User: The target is a four helix bundle protein from the Patescibacteria group, possibly just one domain of it.

Target sequence: MIYDVTDPDVYNRAVKALKLVYNLEKQIPNSHFKLRVQLTSAAEGIPAHLAEGFAKRRFVKEWKRFLEIAMGSSDEVITHARVIEILAAHAQYIDKALCQKVIDEYKIISKQINKLRNNWIDYNKK

Starting nanobody, numbered sequentially along the chain: QVQLVESGGGLVQVGGSLRLSCVVSGSVLILIRMGWYRQAPGKRREMVADIMLLGNAEYAGSVKGRFTISRDNAKKTSYLQMNNVKPEDTGVYYCRLKYLRPYWGQGTQVTVSS

All structures and binding outcomes here are computed predictions, and none has been measured.

The binder's Met52, in CDR2, packs against target Tyr22. Does Met52→Lys improve recognition of the target?

Reply: No, predicted recognition is about the same, so the starting sequence remains the working design. Lys52 still lies against Tyr22 and forms a salt bridge with target Glu25. Nearby, binder Leu54 reaches target Leu18 and binder Lys98 pairs with target Glu44, but binder Ile32 leaves target Pro47. The gains and the loss may roughly cancel.

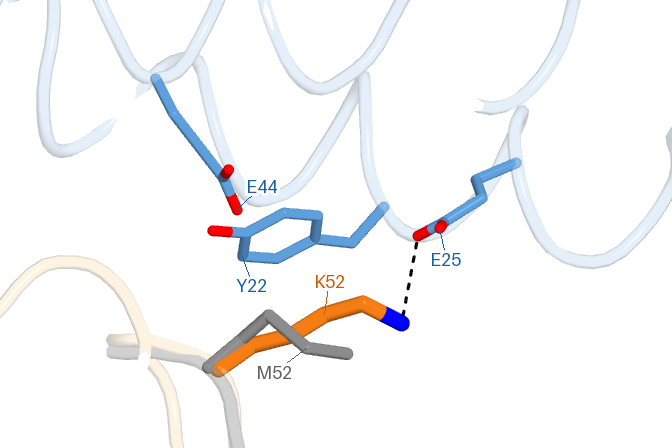
Met52→Lys near target Tyr22, Glu25 and Glu44, with the old side chain gray, the new one orange and target residues blue. Dashes in these pictures mark polar contacts in a single prediction; the text goes by what most predictions agree on, which may be fewer bonds.

User: Arg33, in the binder's CDR1, packs against target Glu44 and forms a salt bridge with it. Does Arg33→Lys make a better or a worse binder?

Reply: A much worse one, by prediction. The mutant has no reliable modelled placement on the target. Lysine keeps the positive charge, so arginine's longer reach and flat, hydrogen-bonding guanidinium group probably matter too.

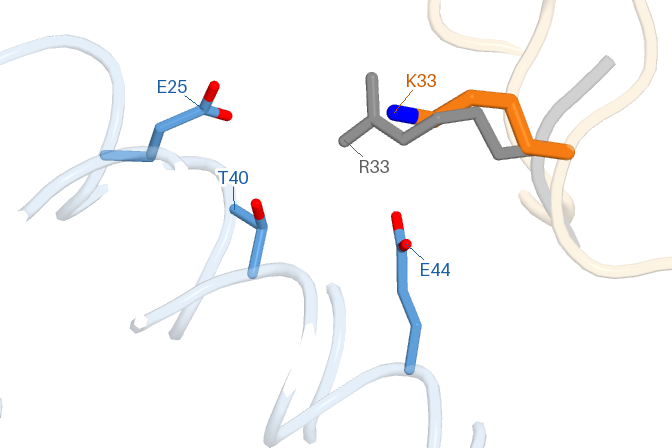
Arg33→Lys with target Glu25, Thr40 and Glu44.

User: Binder Ile32 rests on target Glu44 and Pro47. Say what Ile32→Phe does to the interaction.

Reply: It is predicted to loosen it greatly, leaving the binding arrangement uncertain. Both side chains are hydrophobic, but a rigid ring may be too bulky for the space that isoleucine fills.

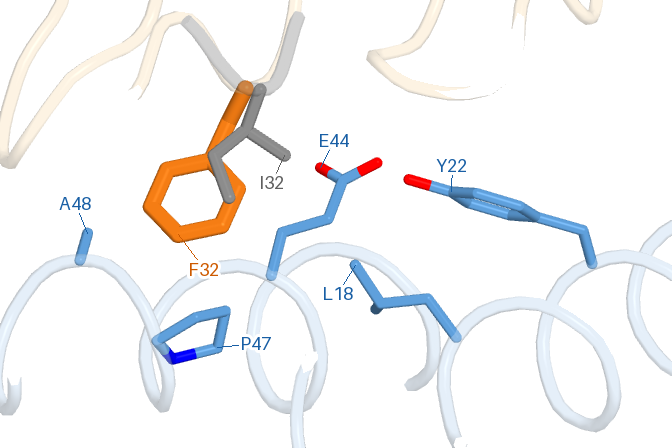
Ile32→Phe laid onto the earlier design's pose, near target Tyr22, Glu44 and Pro47.

User: Pro102, in the binder's CDR3, has no consistent contact with the target. Up, down or flat: how does Pro102→Tyr affect binding?

Reply: Up, by a large predicted margin, and this mutant becomes the working design. Tyr102 only grazes target Ser41, while binder Lys98 now packs against target Glu44. So little new contact hardly explains the gain. Replacing the constrained proline may let the loop settle more favorably.

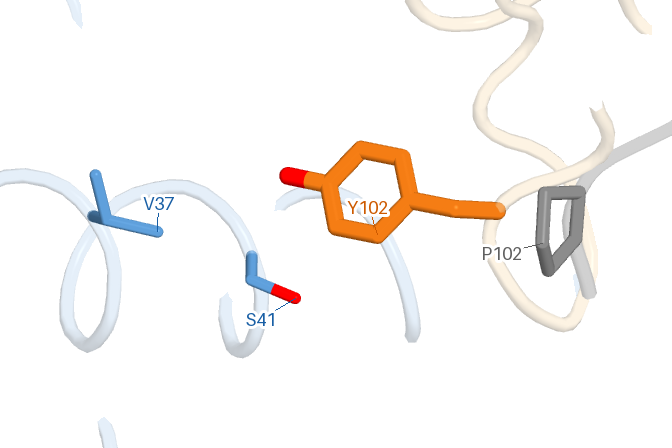
Pro102→Tyr beside target Val37 and Ser41.

User: In this design, binder Arg33 forms salt bridges with target Glu25 and Glu44 and packs on the latter. Would Arg33→Gln be preferred over the working design?

Reply: No, the working design is predicted to bind far better, and the mutant cannot be placed with confidence. Glutamine can donate hydrogen bonds, but it is shorter and uncharged, which probably suits this acidic patch poorly.

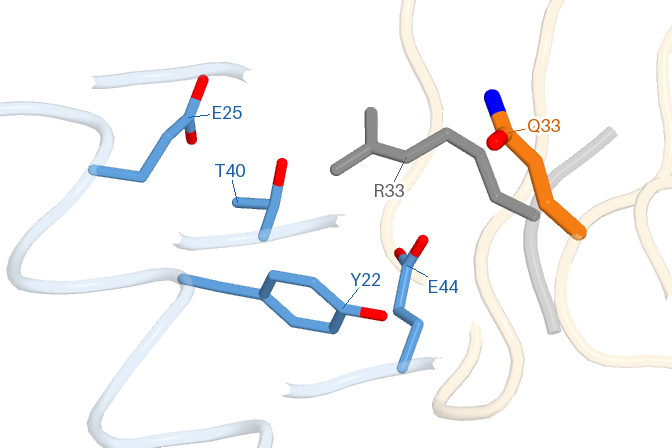
Arg33→Gln with target Tyr22, Glu25 and Glu44.

User: At the same position, where arginine pairs with those glutamates, does Arg33→Thr improve recognition?

Reply: No, predicted recognition worsens sharply, again without a dependable structure for the complex. Threonine is small and neutral. Together with the lysine and glutamine results, this suggests that the site needs arginine's combination of charge, length and shape.

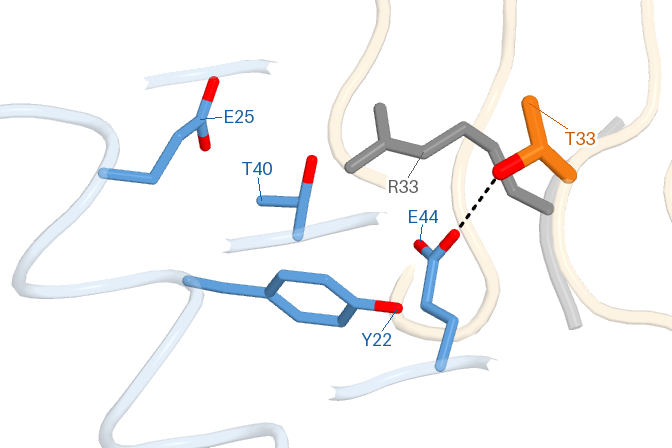
Arg33→Thr with target Glu25, Thr40 and Glu44.

User: Leu29, in the binder's CDR1, lies against target Tyr3 and Ala51. Is the binder better or worse with Leu29→Asn?

Reply: Far worse, according to the prediction. Asn29 keeps Ala51 and hydrogen-bonds to target Glu52, but no longer touches Tyr3. Binder Lys98 also trades its packing on target Glu44 for a salt bridge. Asparagine may offer too little carbon surface for packing here, though the contacts do not clearly account for so large a drop.

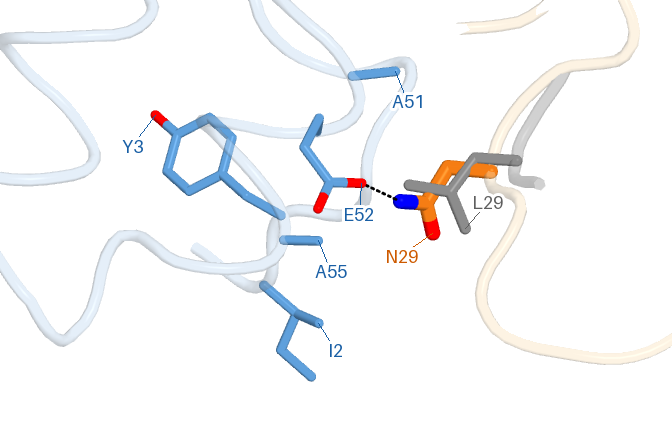
Leu29→Asn among target Tyr3, Ala51 and Glu52.

User: Lys98, in the binder's CDR3, hydrogen-bonds to target Ser41 and packs on target Glu44. What does Lys98→Ser do to the interaction?

Reply: It loosens the predicted interaction. Ser98 touches and hydrogen-bonds to Glu44, but loses Ser41, on which binder Tyr102 now packs. In CDR2, binder Glu58 moves from target Glu25 to pair with target Lys26, and binder Leu54 comes off target Lys19. These adjustments apparently cannot replace a long, positive side chain beside an acidic residue.

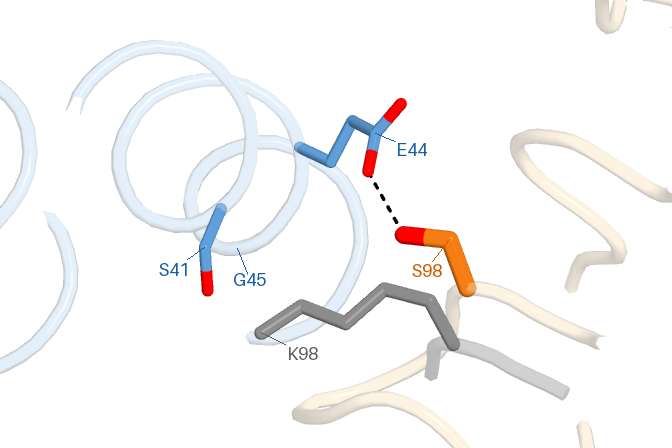
Lys98→Ser next to target Ser41, Glu44 and Gly45.

User: Binder Leu100 packs against target Ala48, His49 and Glu52. Does Leu100→Asn send binding up, down or leave it flat?

Reply: Down, steeply, in the prediction, and no convincing bound arrangement emerges. Asparagine is branched much like leucine but is polar, so it probably covers this part of the helix poorly and is costly to shield from water.

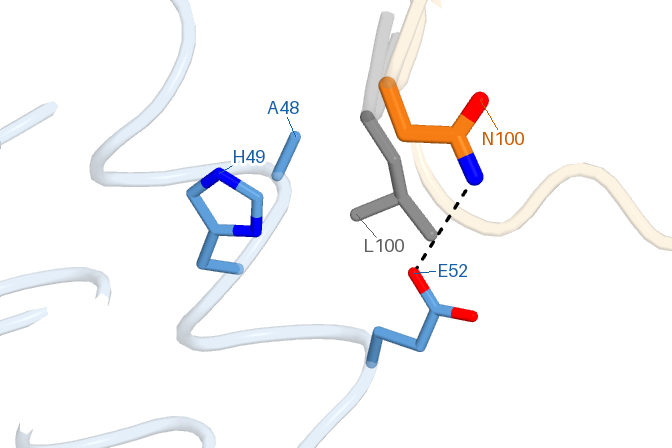
Leu100→Asn facing target Ala48, His49 and Glu52.

User: Back at binder Leu29, which touches target Tyr3 and Ala51, would Leu29→Glu be preferred for engaging the target?

Reply: No, the two are predicted to bind about equally, so leucine stays. Glu29 packs on target Ala51 and Ala55, despite lying near the like charge of target Glu52. Binder Tyr99 gains packing on Glu52, while binder Arg33 and Lys98 lose theirs on target Glu44. Position 29 evidently need not be hydrophobic, and glutamate's longer carbon stem may supply packing that asparagine cannot.

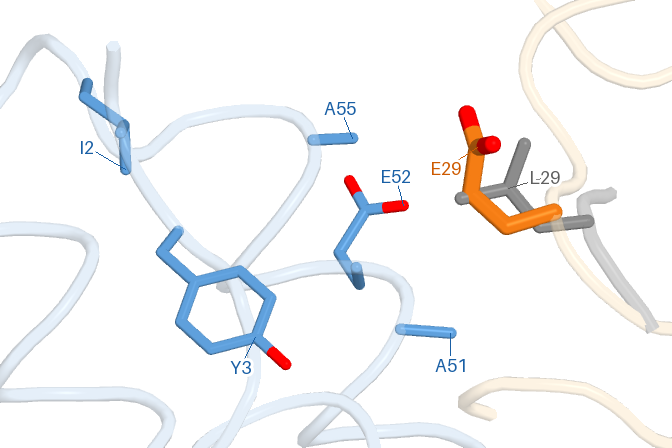
Leu29→Glu near target Tyr3, Ala51, Glu52 and Ala55.

User: Ile30, in the binder's CDR1, only brushes target Tyr11, Val15 and Ala48. Does Ile30→Val improve recognition?

Reply: Yes, predicted recognition improves, and the mutation joins the working design. Val30 lightly touches target Tyr11, Pro47, Ala48 and Ala51. The smaller side chain may nestle more easily against this nonpolar surface, although such faint contacts leave the reason uncertain.

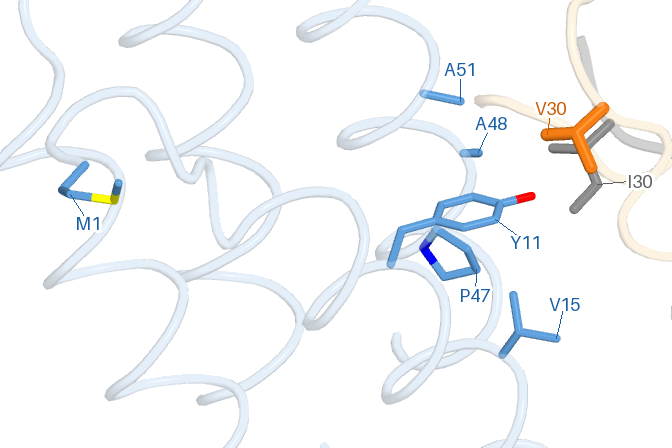
Ile30→Val with target Tyr11, Val15, Pro47, Ala48 and Ala51.

User: With binder Leu100 still on target Ala48, His49 and Glu52, does Leu100→Phe give a better or a worse binder?

Reply: A much worse predicted binder. Phe100 touches the same residues, and binder Lys98 even gains a salt bridge to target Glu44, so the contacts alone do not explain it. Since asparagine also fares badly, the site seems to favor leucine's size and shape as well as its hydrophobicity.

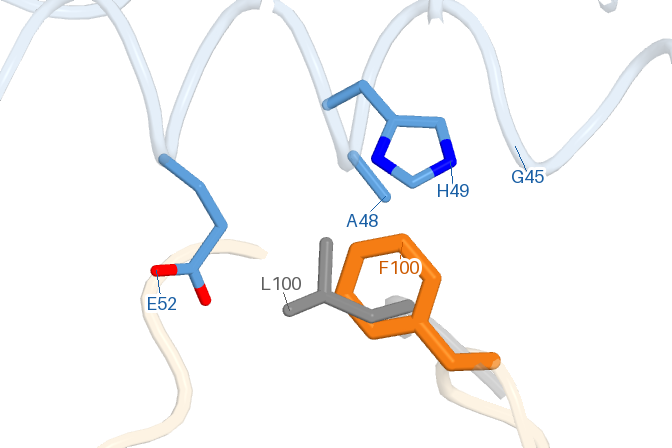
Leu100→Phe against target Gly45, Ala48, His49 and Glu52.

User: Binder Leu31 makes no lasting target contact, and Asn56, in the binder's CDR2, just skims target Tyr22. Say what Leu31→Met/Asn56→Asp does to the interaction.

Reply: It tightens the predicted interaction, and both mutations are carried forward. Met31 has no steady contact either, whereas Asp56 forms a salt bridge with target Lys19. That charge pairing is a plausible reason, but neither mutation appears alone, so the credit cannot be assigned.

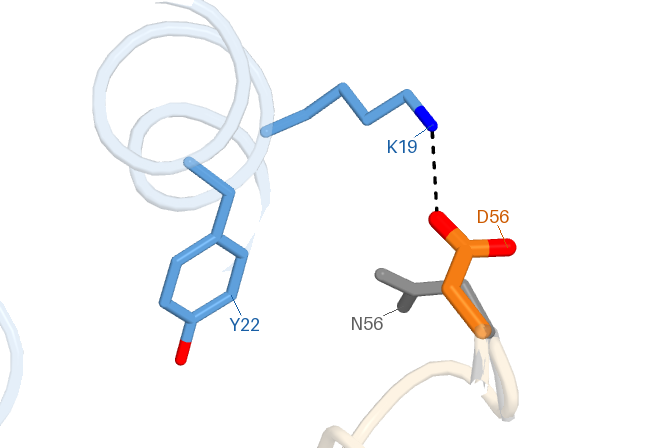
Asn56→Asp beside target Lys19 and Tyr22.

User: Binder Met52 packs on target Tyr22, and binder Glu58 rests on target Lys26, close to the like charge of target Glu25. Up, down or flat for Met52→Asp/Glu58→Trp?

Reply: Down, in the prediction. Asp52 and Trp58 keep the packing on Tyr22 and Lys26, respectively. Binder Leu53 gains target Leu18, and binder Leu54 shifts from target Val15 to Tyr22. The pair removes an acid near Glu25 but puts another where lysine was able to reach that glutamate. Repulsion there, or tryptophan's bulk, could be responsible.

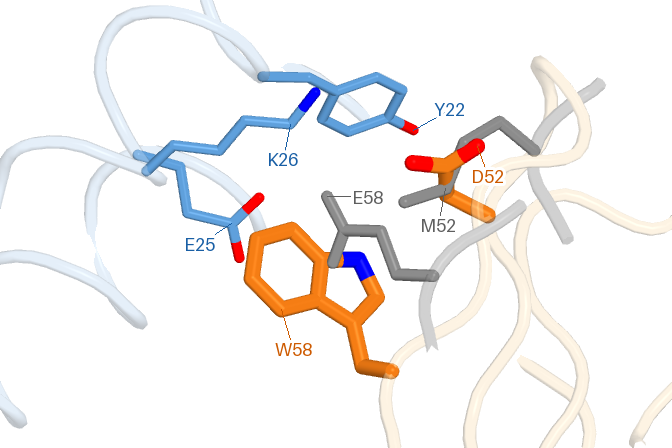
Met52→Asp/Glu58→Trp with target Tyr22, Glu25 and Lys26.

User: Binder Ile32 now packs on target Glu44, Pro47 and Ala48, while binder Glu58 still sits by target Glu25 and Lys26. Would Ile32→Phe/Glu58→Gln be preferred over the working design?

Reply: No, the working design is expected to bind far better, and the mutant's position on the target is unresolved. Ile32→Phe alone does similar harm in the starting design, making it the likely cause. Any benefit from neutralizing Glu58 stays hidden.

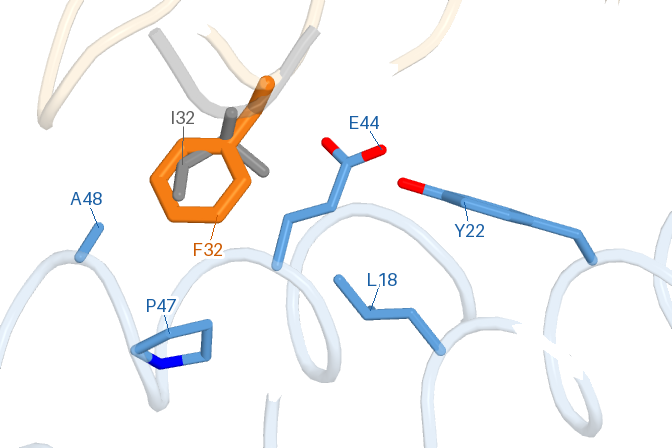
Ile32→Phe near target Leu18, Glu44, Pro47 and Ala48.

User: Binder Ile32 has those same contacts, and Tyr99, in the binder's CDR3, packs on target Ala48 and hydrogen-bonds to target Glu52. Does Ile32→Asp/Tyr99→Trp improve recognition?

Reply: No, predicted recognition is far poorer, with no trustworthy model of the complex. Aspartate would bring a negative charge to a largely nonpolar spot beside Glu44, while tryptophan adds bulk and lacks tyrosine's hydroxyl. Either or both could be to blame.

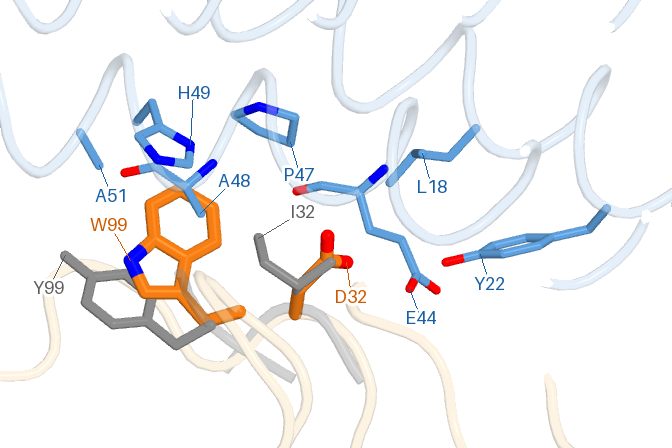
Ile32→Asp/Tyr99→Trp laid onto the earlier design's pose, near target Glu44, Pro47, Ala48 and His49.

User: Take binder Tyr99 alone, with its packing on target Ala48 and hydrogen bond to target Glu52. Is the binder better or worse with Tyr99→Phe?

Reply: It is predicted to be much worse. Phe99 keeps the packing on Ala48 but loses the bond to Glu52. Only a hydroxyl group is removed, which points to that hydrogen bond as an important anchor.

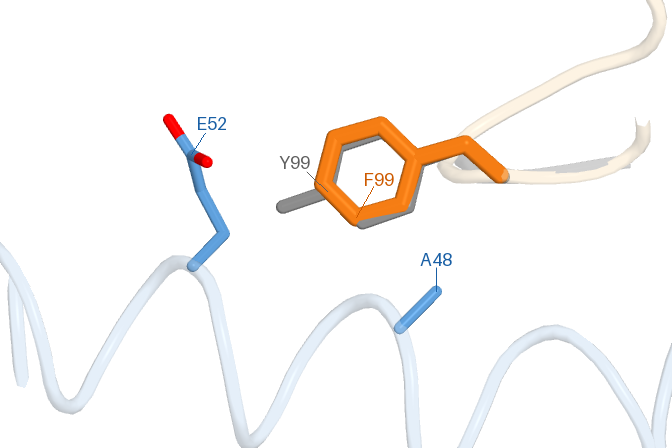
Tyr99→Phe with target Ala48 and Glu52.

User: Which design is best overall?

Reply: The one carrying Ile30→Val/Leu31→Met/Asn56→Asp/Pro102→Tyr. It is predicted to bind far better than the starting nanobody, and its interface is modelled with confidence.

Final sequence: QVQLVESGGGLVQVGGSLRLSCVVSGSVLVMIRMGWYRQAPGKRREMVADIMLLGDAEYAGSVKGRFTISRDNAKKTSYLQMNNVKPEDTGVYYCRLKYLRYYWGQGTQVTVSS

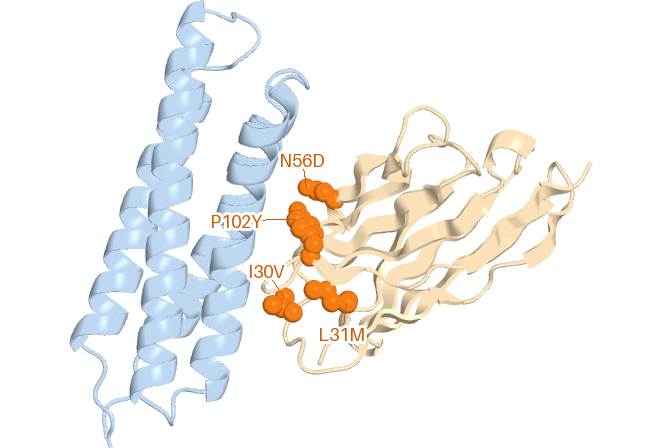
The whole final complex, with the target pale blue, the binder pale orange and side chains that differ from the start as orange spheres.

User: What does this target want from a binder?

Reply: The predictions favor a close fit along the target helix running from Ser41 to Glu52. On the binder, that means arginine at 33 to pair with target Glu44, lysine at 98 to reach target Ser41 and Glu44, and tyrosine at 99 to offer its hydroxyl to target Glu52. Medium-sized aliphatic side chains suit the packing sites, with Ile32 on target Pro47 and Ala48, and Leu100 on target Ala48 and His49.

Around that core, they favor tyrosine over proline at binder position 102 and valine over isoleucine at 30. Binder Asp56, opposite target Lys19, is favored together with Met31. There is more freedom at binder positions 29, which takes leucine or glutamate, and 52, where methionine or lysine can lie against target Tyr22.

The predictions argue against replacing binder Arg33, even with lysine, and against phenylalanine at 32, 99 or 100, asparagine at 29 or 100, serine at 98, and Asp52 combined with Trp58. A new salt bridge alone does not ensure better predicted binding, and side-chain shape appears to matter as much as charge.